A tryptophan on a helix, with alanines and a tyrosine nearby, was the landmark of this site on a ribbon-helix-helix protein of the CopG family from Actinomycetota. The site also took in a short acidic loop and the helices on either side of it. All structures and binding effects described here were predicted, and none were measured.

Target sequence: MATTRSRRGDRPPSQRRDVGLTVPRWVKAELLDAAAALDRSAGEWVLAAAEEYGRALHDALAEVEVRRRPRVDDATFTALELTPDERDALDDQAVACGLNRSAFVTSVSRLALGEELDAVVAPLVEPG

Starting antibody Fv: VH: EVQLVESGGGLVQPGGSLRLSCAASGFSIRGYHMHWVRQAPGKGLEWVASINVLFGVTSYADSVKGRFTISADTSKNTAYLQMNSLRAEDTAVYYCARRSEYSGGSSSTYLFNGFEYWGQGTLVTVSS VL: DIQMTQSPSSLSASVGDRVTITCRASQSIYDNLAWYQQKPGKAPKLLIYSASNLQSGVPSRFSGSRSGTDFTLTISSLQPEDFATYYCQQYVRAPYTFGQGTKVEIK

Co-folded model of the target and the binder:
Amino acid sequence: MATTRSRRGDRPPSQRRDVGLTVPRWVKAELLDAAAALDRSAGEWVLAAAEEYGRALHDALAEVEVRRRPRVDDATFTALELTPDERDALDDQAVACGLNRSAFVTSVSRLALGEELDAVVAPLVEPG
Amino acid sequence: EVQLVESGGGLVQPGGSLRLSCAASGFSIRGYHMHWVRQAPGKGLEWVASINVLFGVTSYADSVKGRFTISADTSKNTAYLQMNSLRAEDTAVYYCARRSEYSGGSSSTYLFNGFEYWGQGTLVTVSS
Amino acid sequence: DIQMTQSPSSLSASVGDRVTITCRASQSIYDNLAWYQQKPGKAPKLLIYSASNLQSGVPSRFSGSRSGTDFTLTISSLQPEDFATYYCQQYVRAPYTFGQGTKVEIK
């Protein structure tokens, strides 16, 4: 039997770690520029967008059938530096909307970048 | 009562600069997209620039990109349009505008309802 | 960028006439279209938002509709105070472009 390698133990809740997701390339570019303009990390910017727009997104999606795996054109990998508590809160909001992390973050980011709610919601509810 | 008051217009030579101000009252600009819209004499409306103050997101019409900068100072509840390298075709009345806001149900719901609130405008004349 | 093509550029009509103004988006904007009225020397006034919703305080003779990327403003019975220029605007995303305007003249 192979020797068990040490596992990542419980980390202090306040310690930030990279949290991976995918978003459209243009969303990544614009949110990074906007976050830098405010002297914020991408993680801080995304958390603020989730706080500001997450309820509106949730309410819009509560009355429609959400695609289980919404398509994301031209997606690219993105890492957010978040504490475990911040990651879990973000994921809880995503689940409440019926979305995975990538789709939720993409959606609230697009709202913060100035897209209207029904334009953001449309790709989430259309047949694949 | 929501009010928007523009100031800073005047006569300027081509190549010159002006800074327009939009003083807001009755609401905090931090929670809104603030916009500049201009109208050349005898012509139609042209959207110029916008800022989502909370997220540091700015956007510009192609006709002004690289020459105009929109900004905001939340402590003064004022939006600004810095206009550099002015040209004769920048001659216009400049309006500050804000969208209407609608909160539905017990949860805050964010709706964009077009520009309900406009200032009275400030005239910029670019002439030798 | 989304182009908004508005027609006609001007029209003349009598009091009581039905007036129709159209606006076409170069791509889908869903219902994210507003109609504005502007009188000489004044700031624009919002009439219609979300393609068909009447702004508070606007007379019920104004209505808006959508068919795909074609949008229509209708004044069911033109009144003397409706002499103005009318603009459509898409607000789905920046740049938030306006149509060229339609000047309505009362005979």

HC and LC mark residues of the antibody's heavy and light chains, numbered sequentially along each chain. At the start, HC F55 in CDR-H2 lay against target W45 and its neighbors, while the light chain met the target from G114 to A122. Each variant was made from the best design so far, called the working design, and compared with it.

## LC N32→S

LC N32, in CDR-L1, packed against target E116 and hydrogen-bonded to target D118. With serine there, predicted affinity was higher, and the variant became the working design.

The serine hydrogen-bonded to target E116 instead, while HC F112 lost its backbone hydrogen bond to that glutamate. A short side chain ending in a hydroxyl may have fitted beside the carboxylate more comfortably than the longer amide.

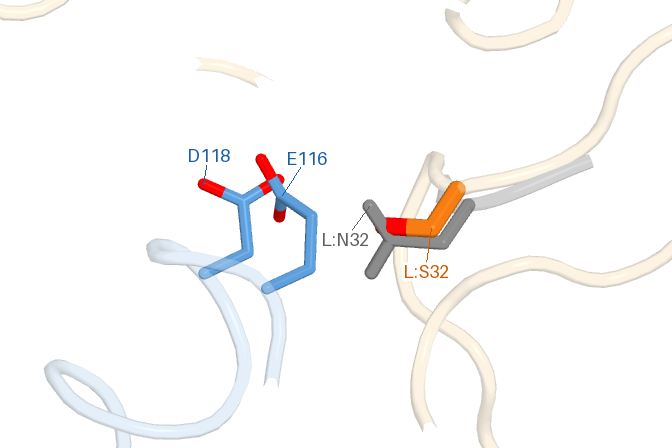
LC N32→S beside target E116 and D118, with the old side chain in gray, the new one in orange and the target's residues in blue. Only one of the repeated predictions is pictured each time, with dashes for its possible hydrogen bonds; the text follows the consensus of the predictions, so the two can differ.

## HC G56→M and LC V92→L

HC G56, in CDR-H2, only grazed target A34, A37 and L38. LC V92, in CDR-L3, shared a backbone-to-backbone hydrogen bond with target E116. The calculation strongly disfavored the pair of swaps, and both were dropped.

The methionine packed on target L38, and the leucine kept the backbone bond while touching target A119. HC N52 gained a hydrogen bond to the backbone of target A112, but HC F55 lost its backbone bond to target W45. Added bulk may have displaced CDR-H2, although this variant could not separate the two swaps.

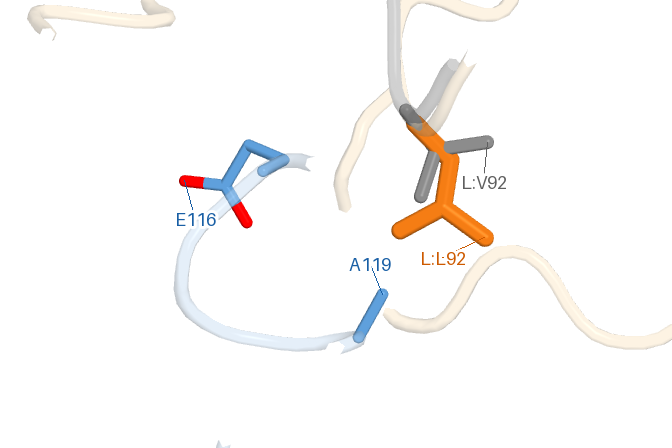
LC V92→L with target E116 and A119.

## HC F55→S and HC G105→S

HC F55 packed against target W45, A48, A49, E52, Y53 and A112, and its backbone hydrogen-bonded to W45. HC G105, in CDR-H3, was at the fringe, near target R55 and D59. This variant underperformed badly in silico and was discarded.

No reliable bound arrangement emerged. Replacing a large ring with a small polar group probably left a mostly hydrophobic pocket empty, though the second swap may have contributed.

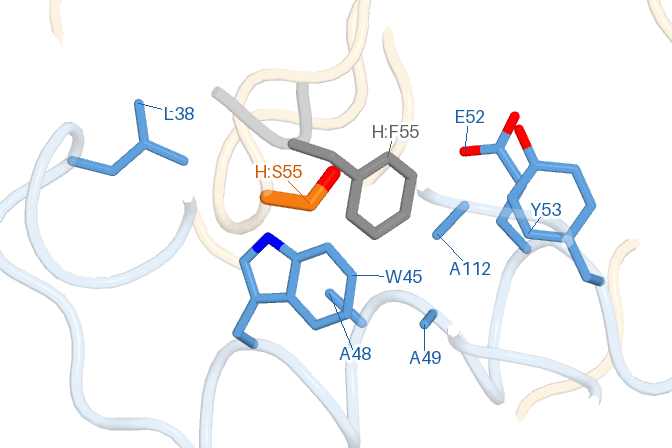
HC F55→S with target L38, W45, A48, A49, E52, Y53 and A112.

## HC G56→V

This variant changed only the glycine that skirted target A34, A37 and L38. Predicted affinity was much lower, so the glycine stayed.

The valine packed on target L38, but the antibody shifted on the target. HC F55 lost its backbone bond to target W45, and LC Y30 came away from target D118. Glycine takes little room and allows backbone angles that other residues resist, and either property could have mattered next to HC F55.

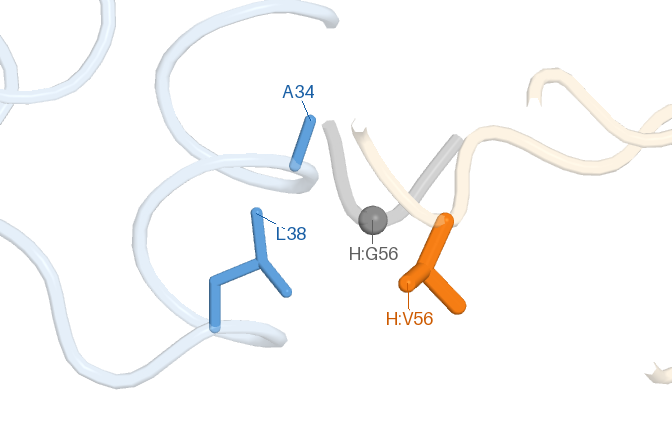
HC G56→V with target A34 and L38.

## HC L111→H

HC L111, in CDR-H3, rested against target L117. Histidine made no appreciable difference to the calculation and was not kept.

It merely brushed target E116 and D118, and HC N52 picked up a hydrogen bond to the backbone of target A112. The contact between the two leucines apparently contributed little.

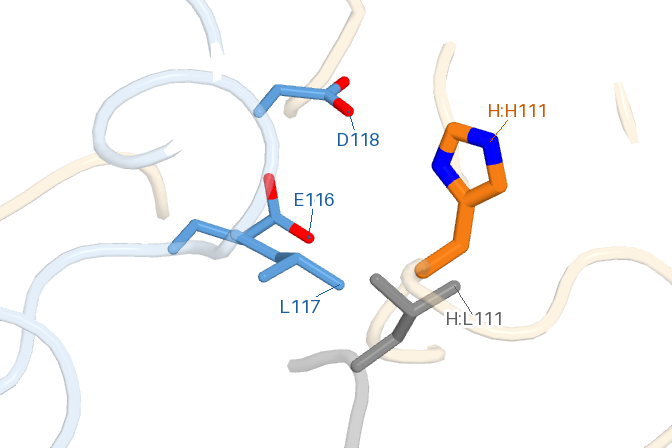
HC L111→H with target E116, L117 and D118.

## HC E116→A

HC E116, in CDR-H3 and distinct from the target glutamate of the same number, had no consistent contact with the target. The alanine variant performed about equally in silico, leaving the working design unchanged.

Alanine made no lasting contact either. The charge was probably too far from the acidic site for its removal to matter.

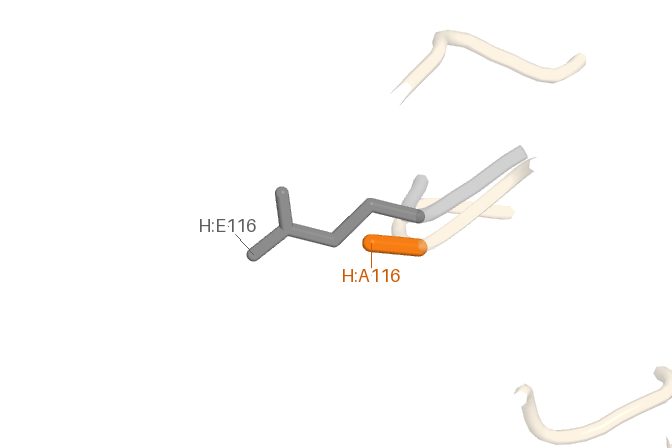
HC E116→A, with no target residue close enough to be drawn.

## HC F55→I and HC F112→A

HC F55 occupied the pocket lined by target W45 and Y53, while HC F112 by now only glanced off target E116. Predicted affinity fell sharply with these swaps, and neither was carried forward.

The complex could not be modelled with confidence. Isoleucine is hydrophobic, but its branched shape may have been a poor substitute for a flat ring. Removing HC F112 could also have unsettled CDR-H3, so the cause remained shared.

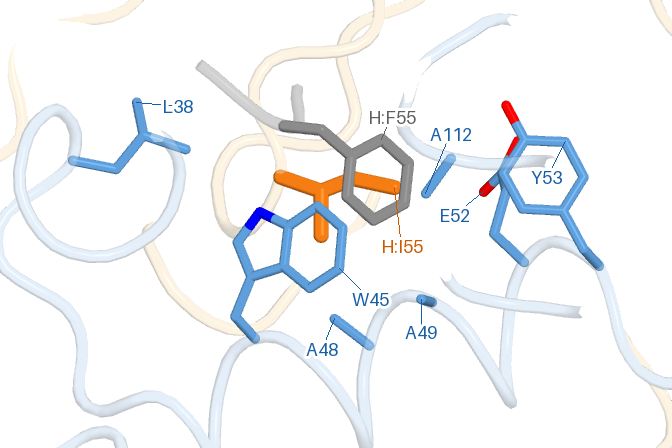
HC F55→I with target L38, W45, A48, A49, E52, Y53 and A112.

## HC L111→F

The leucine that lay against target L117 was exchanged for an aromatic residue. The calculation had no clear preference, and leucine was retained.

The phenylalanine found no stable partner on the target. As with histidine, giving up the contact with target L117 seemed to cost little.

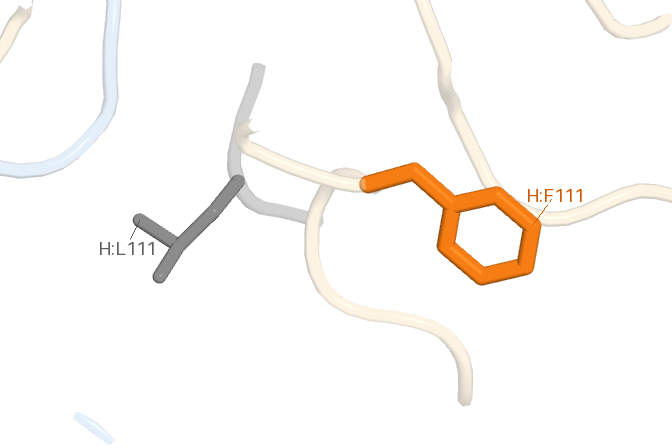
HC L111→F, with the old binder laid onto the new pose and no target residue close enough to be drawn.

## HC Y110→L and LC V92→F

HC Y110, in CDR-H3, had touched target Y53 at the start but had no regular contact in the working design. LC V92 made the backbone bond to target E116. Together the swaps were heavily disfavored by the calculation and were set aside.

The leucine came only lightly against target D118. The phenylalanine packed on target A119, but the backbone bond was gone, and LC Y30 lost its packing on target D118 and A119. The ring may have pried the light chain away, enough to outweigh relief of the like-charge pairing between LC D31 and target D118. Neither swap was tested alone.

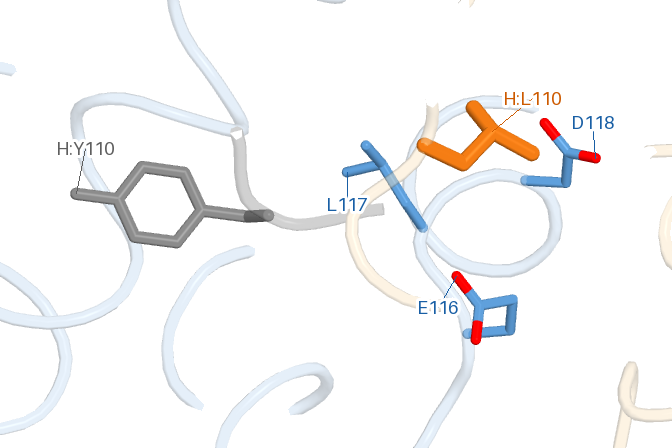
HC Y110→L with target E116, L117 and D118, the old binder laid onto the new pose.

## HC R99→E

HC R99, in CDR-H3, made only a faint contact with target G114. Reversing its charge gave a far lower predicted affinity, and the arginine stayed.

The glutamate had no persistent target contact, the binding orientation moved, and LC S32 lost its hydrogen bond to target E116. A negative charge may have been repelled by target E115 and E116, or the arginine may have supported the shape of CDR-H3.

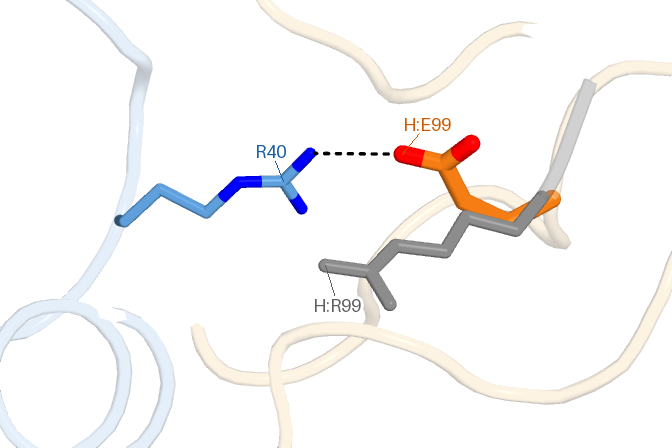
HC R99→E with target R40, the old binder laid onto the new pose.

## HC H33→P and HC L54→R

HC H33, in CDR-H1, sat loosely by target Y53, A112 and G114. HC L54, in CDR-H2, now made only slight contact with target L38 and E52. The variant outperformed the working design in silico and replaced it, carrying both swaps forward.

The arginine formed salt bridges with target E51 and E52 and packed along E52. The proline had no steady contact, while HC L111 now packed on target Y53. Pairing a long positive side chain with two glutamates was the likeliest source of the gain, but an effect of proline on loop shape could not be excluded.

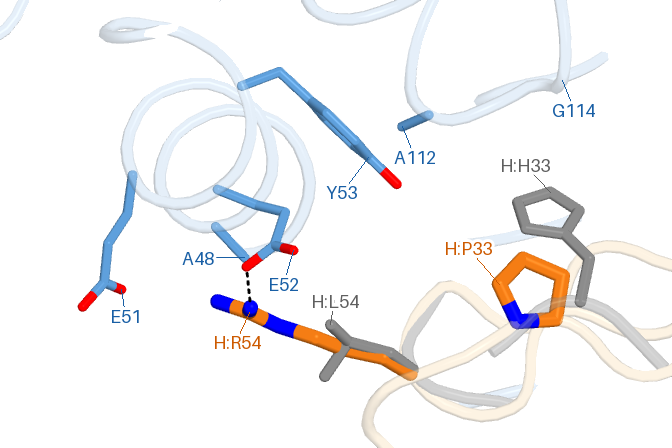
HC L54→R and HC H33→P with target A48, E51, E52, Y53, A112 and G114.

## HC F55→W and HC Y110→K

HC F55 still filled the pocket at target W45, and HC Y110 still lacked a steady partner. Predicted affinity was essentially unchanged, so the swaps were not adopted.

The tryptophan preserved the pocket contacts and added a hydrogen bond to target Y53. The lysine just reached target E52 and Y53, and HC T109 gained contacts with target E52, Y53 and A56. However, HC R54 lost its salt bridge to target E51, and LC S32 stopped packing on target E116. The pocket seemed to accept a larger aromatic ring, with gains and losses perhaps cancelling.

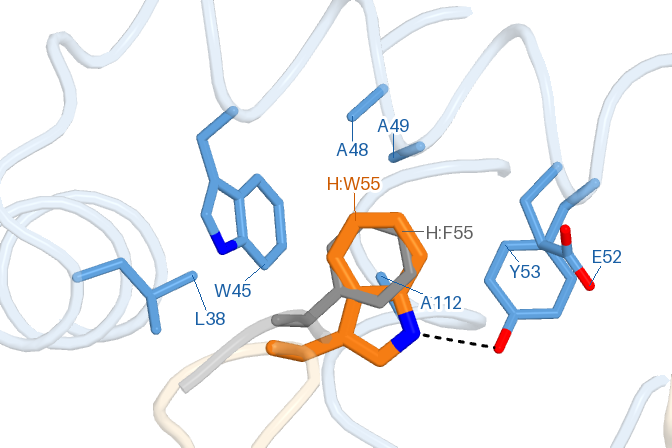
HC F55→W with target L38, W45, A48, A49, E52, Y53 and A112.

## HC R54→I and LC Y30→L

HC R54 bridged target E51 and E52, and LC Y30, in CDR-L1, lay across target D118, A119 and A122. This combination underperformed in silico and was rejected.

The isoleucine made no salt bridges and only skimmed target L38 and R40. The leucine kept target D118 and A119 but fell short of A122, and LC S32 lost its packing on target E116. Both the missing charge and the smaller contact surface could have played a part.

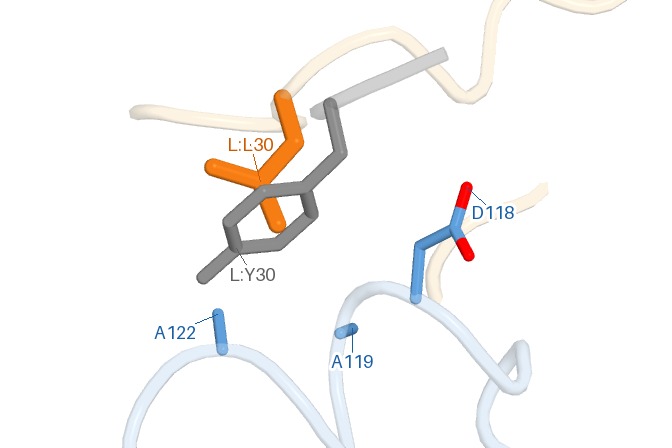
LC Y30→L with target D118, A119 and A122.

## HC G56→T and HC L111→R

HC G56 lay close to target A34, A37 and L38, while HC L111 now packed on target Y53 and target L111. The calculation disfavored the variant by a wide margin, and the working design stood.

The threonine packed on target A37 and L38, and the arginine formed salt bridges with target E116 and D118, while LC S32 no longer packed on E116. The threonine was the stronger suspect, since valine alone had been costly there and HC position 111 had tolerated two other residues. The arginine's own effect remained unknown.

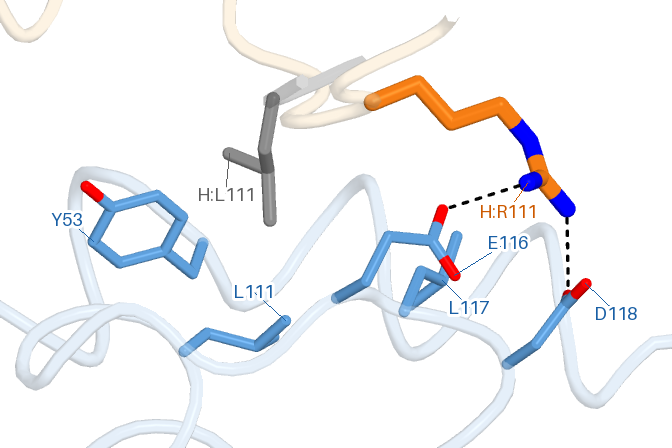
HC L111→R with target Y53, L111, E116, L117 and D118.

## LC R93→K

LC R93, in CDR-L3, formed a salt bridge with target E115 but also sat near the positive target R110. Lysine performed on a par with it in silico and was not taken up.

The lysine made only passing contact with target G114 and E115. Losing the salt bridge may have been offset by less repulsion from target R110.

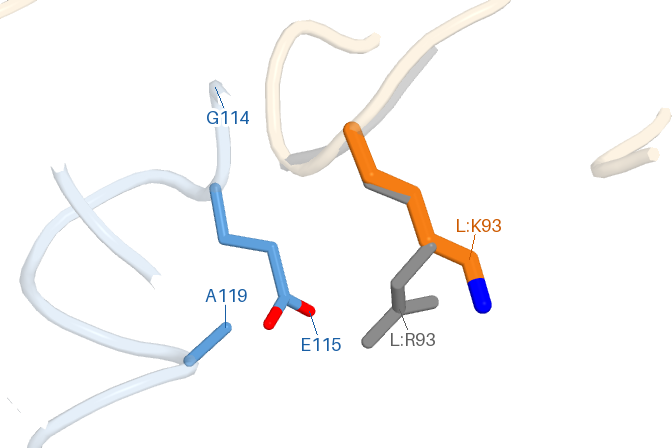
LC R93→K with target G114, E115 and A119.

## The final design and what the target wanted

The best design carried LC N32→S, HC H33→P and HC L54→R, and its predicted affinity was far higher than that of the start, with a confidently modelled interface.

Final sequence: VH: EVQLVESGGGLVQPGGSLRLSCAASGFSIRGYPMHWVRQAPGKGLEWVASINVRFGVTSYADSVKGRFTISADTSKNTAYLQMNSLRAEDTAVYYCARRSEYSGGSSSTYLFNGFEYWGQGTLVTVSS VL: DIQMTQSPSSLSASVGDRVTITCRASQSIYDSLAWYQQKPGKAPKLLIYSASNLQSGVPSRFSGSRSGTDFTLTISSLQPEDFATYYCQQYVRAPYTFGQGTKVEIK

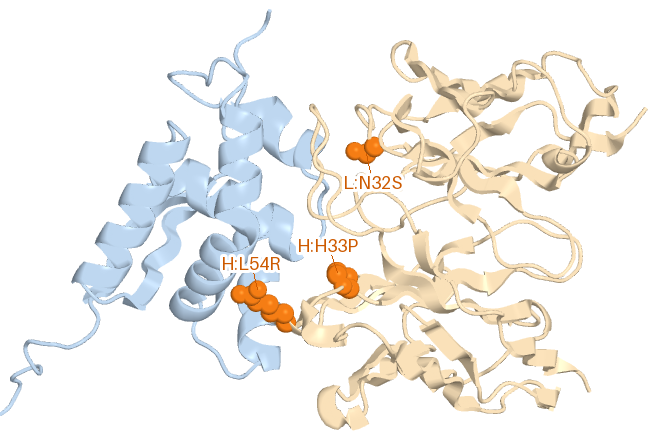
The whole final complex, with the target in pale blue, the binder in pale orange and the side chains that differ from the start as orange spheres.

On the heavy chain, the predictions favored an aromatic ring at HC 55 in the pocket around target W45 and Y53, and glycine at HC 56. They also favored arginine at HC 54 facing target E51 and E52, though it was only introduced together with HC P33. HC V57 added packing on target L113.

On the light chain, they favored a small hydrogen-bond donor at LC 32 beside target E116. The final model also held that glutamate through LC Y91 and the backbone of LC V92, with LC Y96 bonded to the backbone of target G114 and LC Y30 covering target D118, A119 and A122.

The clearest things to avoid, according to the calculation, were a side chain at HC 56 and a negative charge at HC 99. Variants with a nonaromatic residue at HC 55 or more bulk at LC 92 also fared poorly, always alongside another swap. Single swaps at HC 111, HC 116 and LC 93 changed little. Extra contacts alone did not raise predicted affinity, and they often came with the loss of existing ones near target W45 or E116.